The target is an RHS repeat-associated core domain protein from Gammaproteobacteria.

Target sequence: MASSAANATHITYQGIDSKTGKPYIGYASMQGNKTGAEVLKYRYGGDYSRFAGGAPEVLYTGHGQAGKDTARGLEQLRFEQLGKLEGTANKQNPVGVGNARNKEYIAAADSHLEKQSLSKSTSGPLCNCKPTK

Starting minibinder sequence: DILRRLERHPDVSAAAAREYLREHPGNRSAVRLLAALSGSDGDPAELENAFDNLEDSDPEAFAVVVEAVRRQ

This is the structural model for those sequences.
Amino acid sequence: MASSAANATHITYQGIDSKTGKPYIGYASMQGNKTGAEVLKYRYGGDYSRFAGGAPEVLYTGHGQAGKDTARGLEQLRFEQLGKLEGTANKQNPVGVGNARNKEYIAAADSHLEKQSLSKSTSGPLCNCKPTK
Amino acid sequence: DILRRLERHPDVSAAAAREYLREHPGNRSAVRLLAALSGSDGDPAELENAFDNLEDSDPEAFAVVVEAVRRQ
């Protein structure tokens, strides 16, 4: 099996699950160099009825393996920030400590958030998803 | 592409995962995939994470599931 991550666009997204009213944090990918909206449309076919208010918010878009690592790590960190299984509509831990790539995913996300934190001195409010670890 | 095909054929994906587990009973990622595919917990939004977790943790098992679905 050839890896698809190198030639794909990866996103982290968040919406409000319409059935429970809780946040749902997710990951999706699509081959090629795509926008976040295109990846979402590919994943859901344009049917966002499971989310209150329509299409969920794209929190991160990245390309290649580095983009996948970051998107999966951000998904996990945001899941934890939102209160894990109790605080979200998610049915499983997105990455989990048993996933062989867990440390790579978290490290990539931490690096991304550190870069965002450094840029805060230049403009207004930024994403409040900074990791505490 | 492949993820949508895997999701469209949940019975095939589950059967392949179940067969793989018979030979490798400790594969937690395959157990989680089965849980995501079956019962009231078969939430389509969870499936991409479940398949990706299997691919990350056991690419051989993932390839078995992919091949079973491709033959559909």
């Amino acid at each position: 099996m050839a890896s698809s991550a190198a030639n794909a666009t990866h996103i982290t997204y968040q919406g409000i699950d319409s059935k429970t009213g809780k946040p749902y944090i997710g990951y999706a990918s699509m081959q090629g160099n795509k926008t976040g909206a295109e990846v979402l449309k590919y994943r859901y076919g344009g049917d966002y009825s499971r989310f209150a208010g329509g299409a969920p918010e794209v929190l991160y878009t990245g390309h290649g393996q580095a983009g996948k690592d970051t998107a999966r790590g951000l998904e996990q960190l945001r899941f934890e920030q939102l209160g894990k299984l109790e605080g979200t509509a998610n049915k499983q831990n997105p990455v989990g400590v048993g996933n062989a790539r867990n440390k790579e995913y978290i490290a990539a996300a931490d690096s991304h958030l550190e870069k965002q934190s450094l840029s805060k001195s230049t403009s207004g409010p930024l994403c409040n998803c900074k990791p505490t670890k | 592409d492949i993820l949508r095909r895997l999701e469209r054929h949940p019975d095939v994906s589950a059967a392949a995962a179940r067969e793989y587990l018979r030979e490798h009973p400790g594969n937690r990622s395959a157990v989680r995939l089965l849980a995501a595919l079956s019962g009231s917990d078969g939430d389509p939004a969870e499936l991409e994470n479940a398949f990706d977790n299997l691919e990350d943790s056991d690419p051989e098992a993932f390839a078995v599931v992919v091949e079973a679905v491709r033959r559909q």

Every structure and every change in binding described here is a computed prediction, not a measurement.

Problem: How does the starting binder fare with Ala45→Tyr and Ala50→Ser, both in helix 4?

Solution: The variant ranks lower, and the starting design remains the template. Ala45 rests against the target's Tyr24 and hydrogen-bonds to it through the backbone, while Ala50 only grazes the target's Gln92. The variant has no reliable docked structure. A tyrosine ring may not fit at 45, but the mutations are not tested separately.

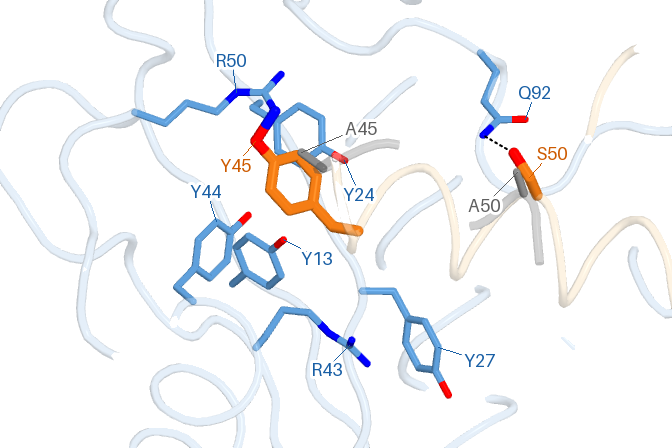
Ala45→Tyr and Ala50→Ser near target Tyr24, Arg43 and Gln92, with old side chains gray, new ones orange and target residues blue. These views use one predicted model apiece and draw its polar contacts as dashes; only those that persist from model to model count as bonds in the text.

Problem: What does Ser40→Ala do in helix 3?

Solution: It is superior by the score and becomes the template. Neither side chain keeps contact with the target, but the binder's Arg4 now packs against target Arg43, and its Ser57 hydrogen-bonds to the backbone of target Ala100. Alanine favors helices, so the benefit may come through the binder's own fold.

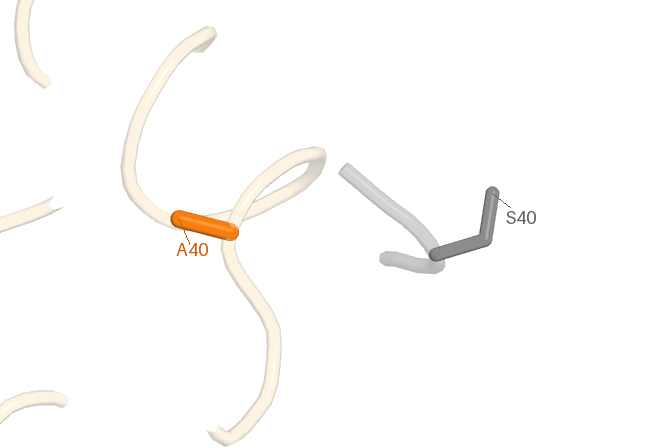
Ser40→Ala, with the earlier binder laid onto the variant's pose and no target residue close enough to draw.

Problem: What follows from Leu47→His with Glu48→Met in helix 4?

Solution: The pair ranks far lower, with no dependable pose. Leu47 hardly meets the target, but Glu48 forms a salt bridge with target Arg43, packs against Tyr27 and Ala28, and hydrogen-bonds to the Ser29 backbone. Methionine cannot supply that charge, and histidine may disturb the binder's packing, so either could be responsible.

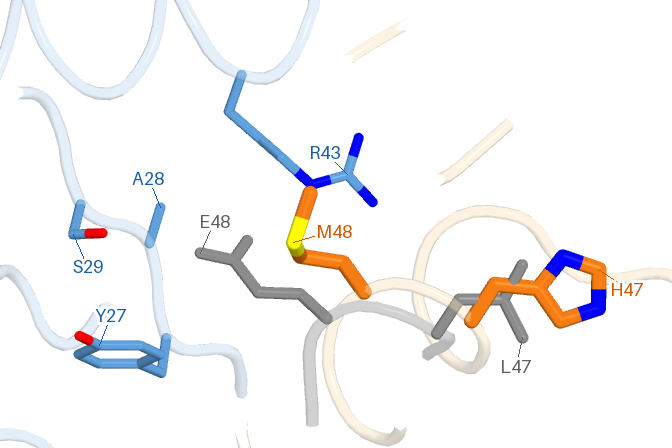
Glu48→Met and Leu47→His, with target Tyr27, Ala28, Ser29 and Arg43.

Problem: How does Ala63→Asp, in helix 5, compare?

Solution: It is far inferior by the score. Ala63 has no lasting target contact, so the contacts do not explain why the variant finds no convincing pose. A charged side chain that suits helices poorly may unsettle the fold.

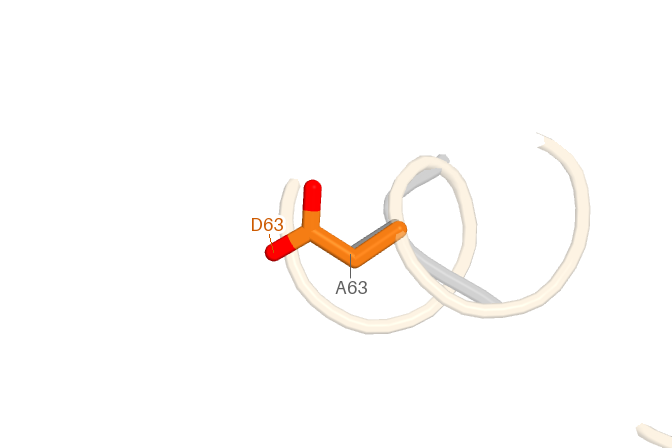
Ala63→Asp, laid onto the template's pose, with no target residue close enough to draw.

Problem: What happens when helix 3 receives Arg32→His and Gly39→Ser?

Solution: This variant ranks higher, and both mutations enter the template. Position 32 has no steady target contact before or after. Gly39 brushes target Lys91, and serine brushes Gln92 as well, while the binder's Arg4 stops packing on target Arg43. Replacing a flexible glycine may steady the helix, though neither mutation can be credited alone.

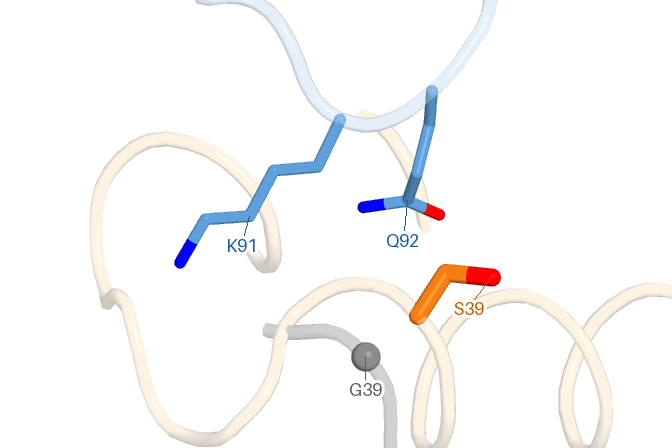
Gly39→Ser, with target Lys91 and Gln92.

Problem: Where does the binder rank with Asp1→Glu at its N-terminus and Asp56→Glu in helix 4?

Solution: It ranks far lower. Position 1 loses its faint contact with target Tyr42. Glu56 still packs on target Asn99 and Arg101, but lacks the aspartate's salt bridge to Lys68 and hydrogen bonds to Asn99 and Tyr105. Despite new hydrogen bonds elsewhere, the longer side chain probably misplaces the charge, although position 1 may contribute.

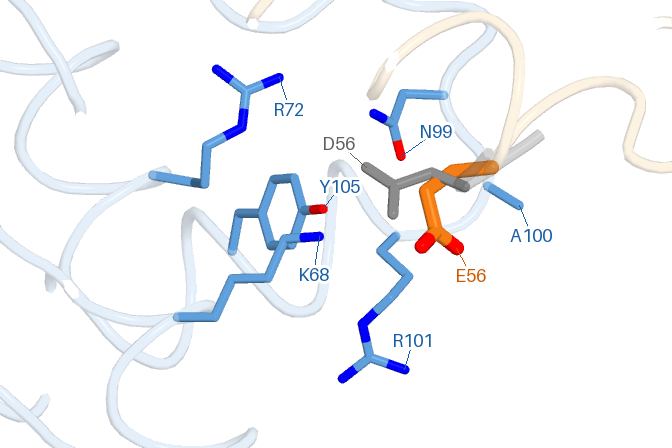
Asp56→Glu, with target Lys68, Asn99, Arg101 and Tyr105.

Problem: What is the effect of Ala36→Lys in helix 3?

Solution: By the score it is far inferior. Ala36 just reaches target Gln92, and with lysine no trustworthy complex emerges. There may be too little room for a long side chain.

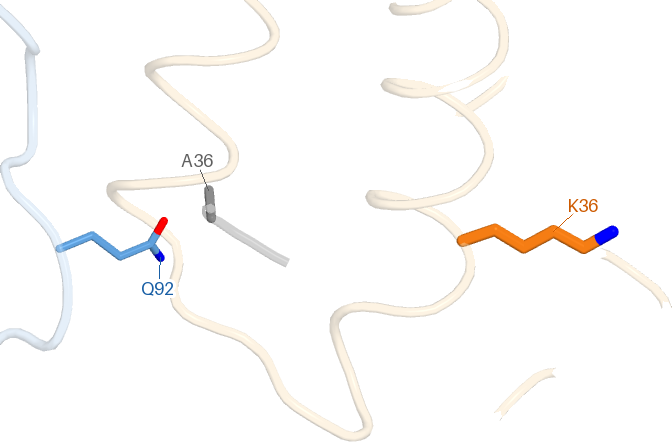
Ala36→Lys, laid onto the template's pose, with target Gln92.

Problem: And Ala36→Trp, together with Asp43→Arg in the loop before helix 4?

Solution: This pair ranks far below the template and has no reliable pose. The binder's Asp43 forms a salt bridge with target Arg50, so arginine would replace attraction with repulsion. Tryptophan could also crowd position 36, and the two effects cannot be separated.

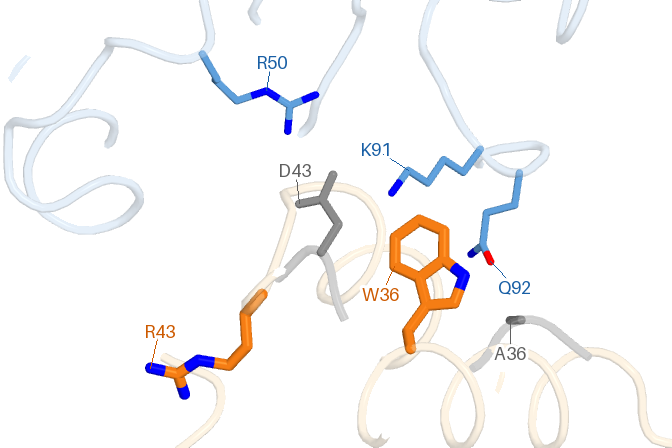
Asp43→Arg and Ala36→Trp, with target Arg50, Lys91 and Gln92.

Problem: What comes of Leu47→Ala alone?

Solution: The variant is far inferior by the score. Leu47 only skims target Gln92, yet the losses spread: the binder's Arg4 leaves target Tyr42, Glu48 loses its bond to the target's Ser29 backbone, and Asp52 its salt bridge to target Lys68. Leucine probably supports the packing that positions helix 4.

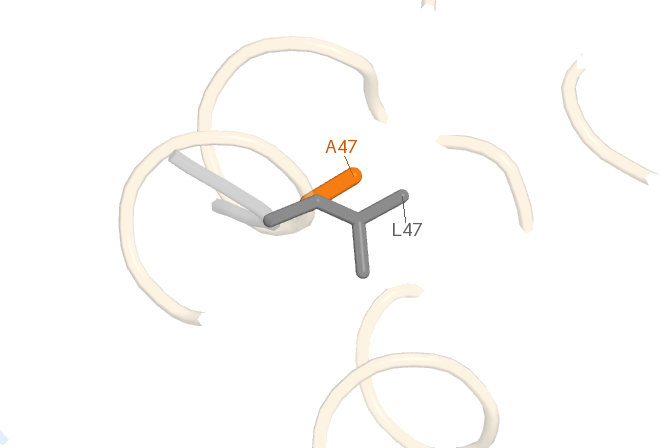
Leu47→Ala, with no target residue close enough to draw.

Problem: How does Ala61→Leu fare in helix 5?

Solution: It ranks higher and is carried into the template. Neither residue holds a target contact, so the interface offers no explanation. The larger hydrophobic side chain may improve packing within the binder.

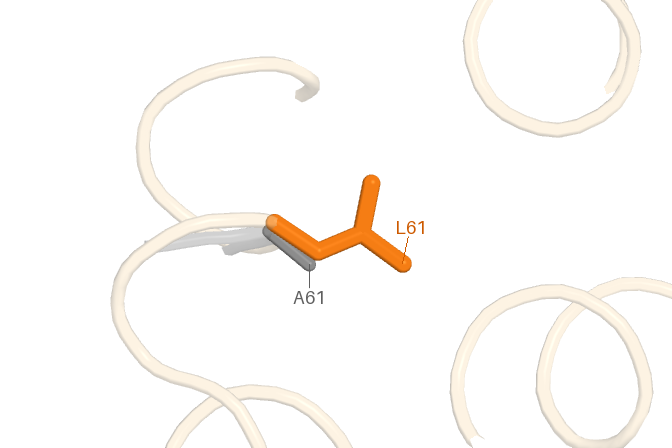
Ala61→Leu, with no target residue close enough to draw.

Problem: What does Asp52→Ser do in helix 4?

Solution: Serine is superior by the score, giving a new template. Salt bridges to target Lys68 and Arg72 give way to a backbone hydrogen bond with Lys68. The binder's Asp43 gains a salt bridge to target Lys91, and its Glu48 gains contacts with target Tyr27 and Ser29, while its Ala45 and Asp56 lose some contacts. Removing a charge from this acidic helix may let the neighbors settle better, so a salt bridge is not always worth keeping.

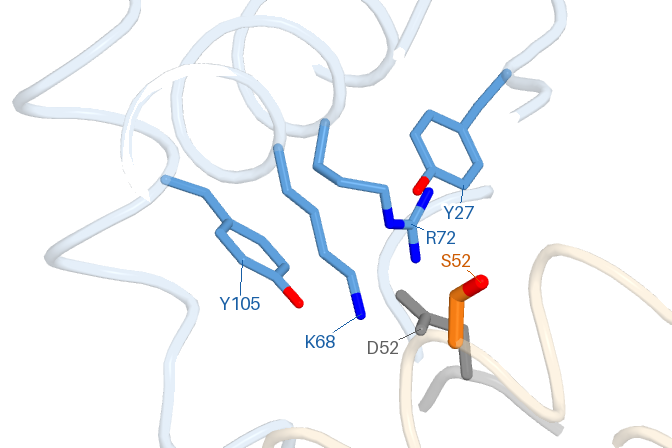
Asp52→Ser, with target Tyr27, Lys68, Arg72 and Tyr105.

Problem: What results from Asp41→Gln in the loop and Asn49→Gln in helix 4?

Solution: Together they rank far lower. Position 41 grazes target Lys91 either way. Asn49 hydrogen-bonds to target Arg72 and Glu75, whereas glutamine only packs against Gln92 and Pro94. The binder's Asp56 gains contacts, but its Glu48 loses packing on target Tyr27 and Ala28. An amide that reaches too far at 49 is the likelier cause, though it is not isolated.

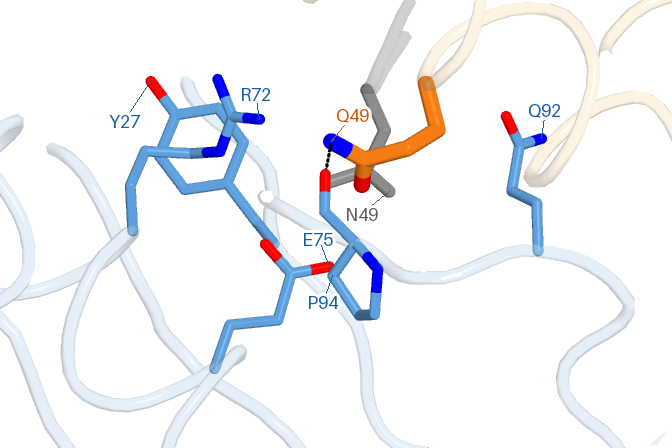
Asn49→Gln, with target Arg72, Glu75, Gln92 and Pro94.

Problem: How does Asn53→Asp compare in helix 4?

Solution: It is far inferior by the score, and its docking is uncertain. Asn53 hydrogen-bonds to target Arg72, Asn99 and the Pro94 backbone. Aspartate has nearly the same shape but cannot donate a hydrogen bond to that backbone carbonyl, which plausibly outweighs any attraction to Arg72.

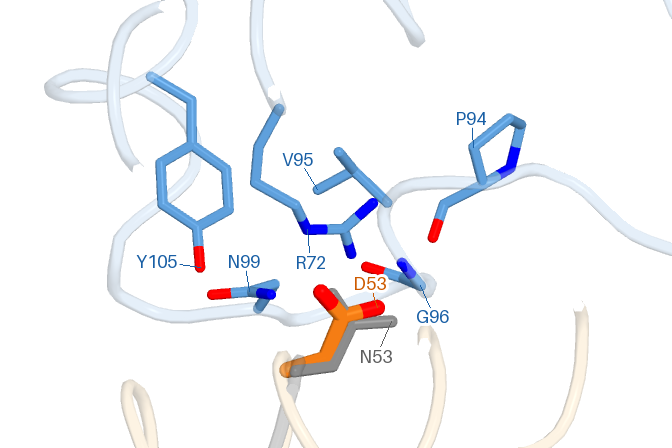
Asn53→Asp, laid onto the template's pose, with target Arg72, Pro94 and Asn99.

Problem: What about Asp41→Asn in the loop?

Solution: The two designs rank about level, and the template stays. Only a glancing contact with target Lys91 disappears, suggesting that this charge matters little.

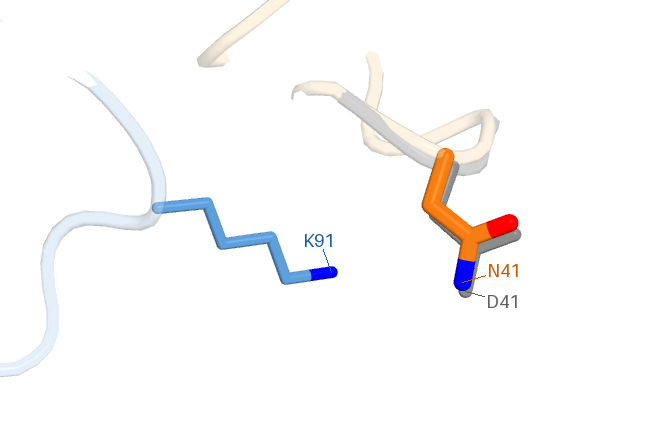
Asp41→Asn, with target Lys91.

Problem: What does Asp43→Ser do in the same loop?

Solution: It ranks far lower and yields no credible pose. The binder's Asp43 now forms salt bridges with both target Arg50 and Lys91, which neutral serine cannot replace. This negative charge appears to be an anchor, consistent with the arginine variant.

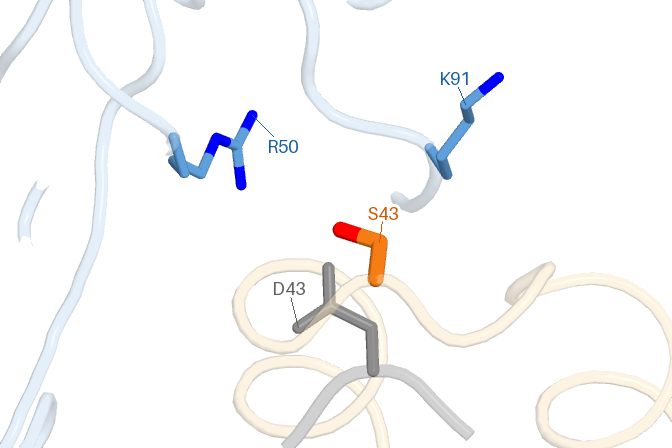
Asp43→Ser, with target Arg50 and Lys91.

Problem: How does Glu7→Val fare in helix 1?

Solution: Valine is far inferior by the score. The salt bridge to target Arg43 vanishes, and the binder's Asp1 and Arg4 lose contacts with target Tyr42, Arg43 and Ser29. Helix 4 gains some contacts, but the glutamate seems necessary to hold helix 1 against the target.

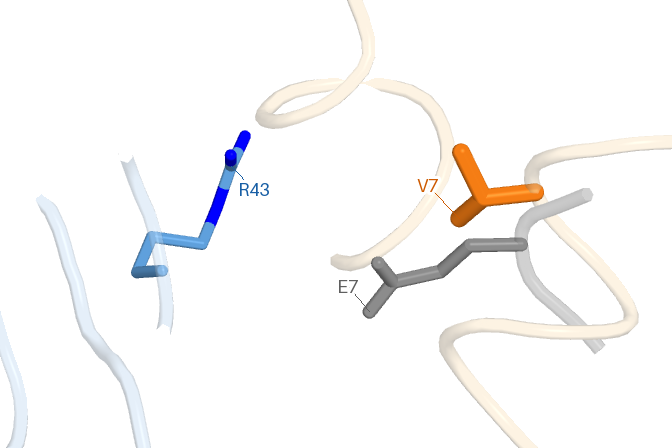
Glu7→Val, with target Arg43.

Problem: What follows from Glu46→Arg with Asp56→Tyr in helix 4?

Solution: The variant ranks far lower, with no dependable complex. Glu46 hydrogen-bonds to target Tyr24 and Gln92 and packs against Lys91, where arginine would face a like charge. Asp56 pairs with target Lys68 and hydrogen-bonds to Tyr105, a site that may not accommodate a neutral ring. Either change could account for the result.

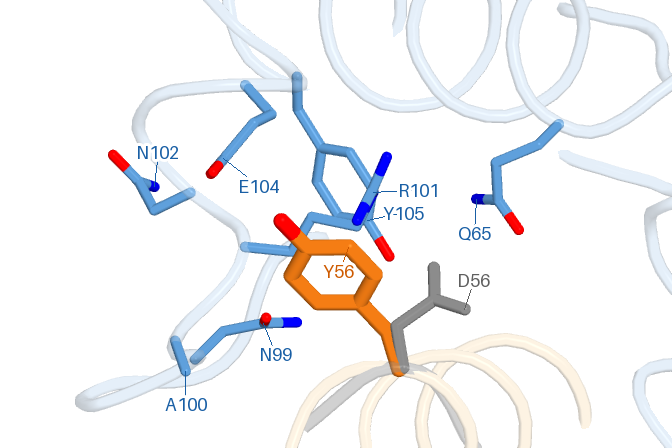
Asp56→Tyr, laid onto the template's pose, with target Asn99, Arg101 and Tyr105.

Problem: Where do Ala45→Gly and Glu55→Asp, both in helix 4, leave the binder?

Solution: They leave it far inferior by the score. Glu55 hydrogen-bonds to target Ser4 and forms a salt bridge with Lys68, and the shorter aspartate keeps neither. Glycine loses alanine's light contacts with target Arg43 and Arg50 and may loosen the helix. Contacts are both gained and lost elsewhere, and neither mutation can be blamed alone.

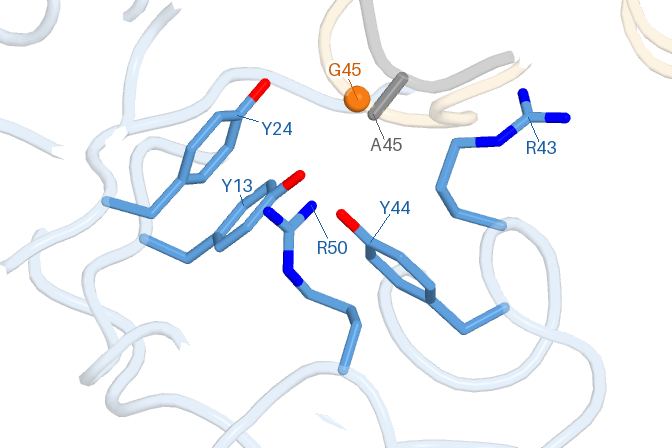
Ala45→Gly, with target Tyr13, Tyr24, Arg43, Tyr44 and Arg50.

The best design is the template carrying Arg32→His, Gly39→Ser, Ser40→Ala, Asp52→Ser and Ala61→Leu. It ranks far higher than the start, and its interface is predicted with confidence.

Final sequence: DILRRLERHPDVSAAAAREYLREHPGNRSAVHLLAALSSADGDPAELENAFSNLEDSDPELFAVVVEAVRRQ

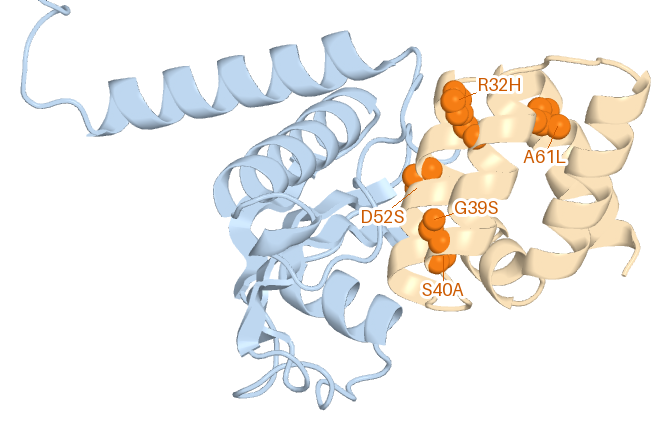
The final complex, with the target pale blue, the binder pale orange and the side chains that differ from the start as orange spheres.

The predictions favor a polar interface carried by helix 4, the loop before it and helix 1, with acids placed against the target's basic residues. Single mutations support the binder's Glu7 facing target Arg43, its Asp43 between target Arg50 and Lys91, and its Asn53 as a hydrogen-bond donor to the target's Pro94 backbone.

Contacts and paired mutations also point, less firmly, to keeping the binder's Glu46 against target Tyr24 and Gln92, Glu48 against target Ser29 and Arg43, Asn49 against target Arg72 and Glu75, and Glu55 and Asp56 near target Lys68. More negative charge is not always favored: serine is preferred at 52, and asparagine is tolerated at 41.

Elsewhere in the binder, the predictions favor leucine at 47 and 61 and alanine at 36, 40, 45 and 63. They argue against bulk at 36 and probably 45, aspartate at 53 or 63, and removing the anchoring acids. They also caution against changing the length of a well-placed polar side chain, even when its chemistry stays the same.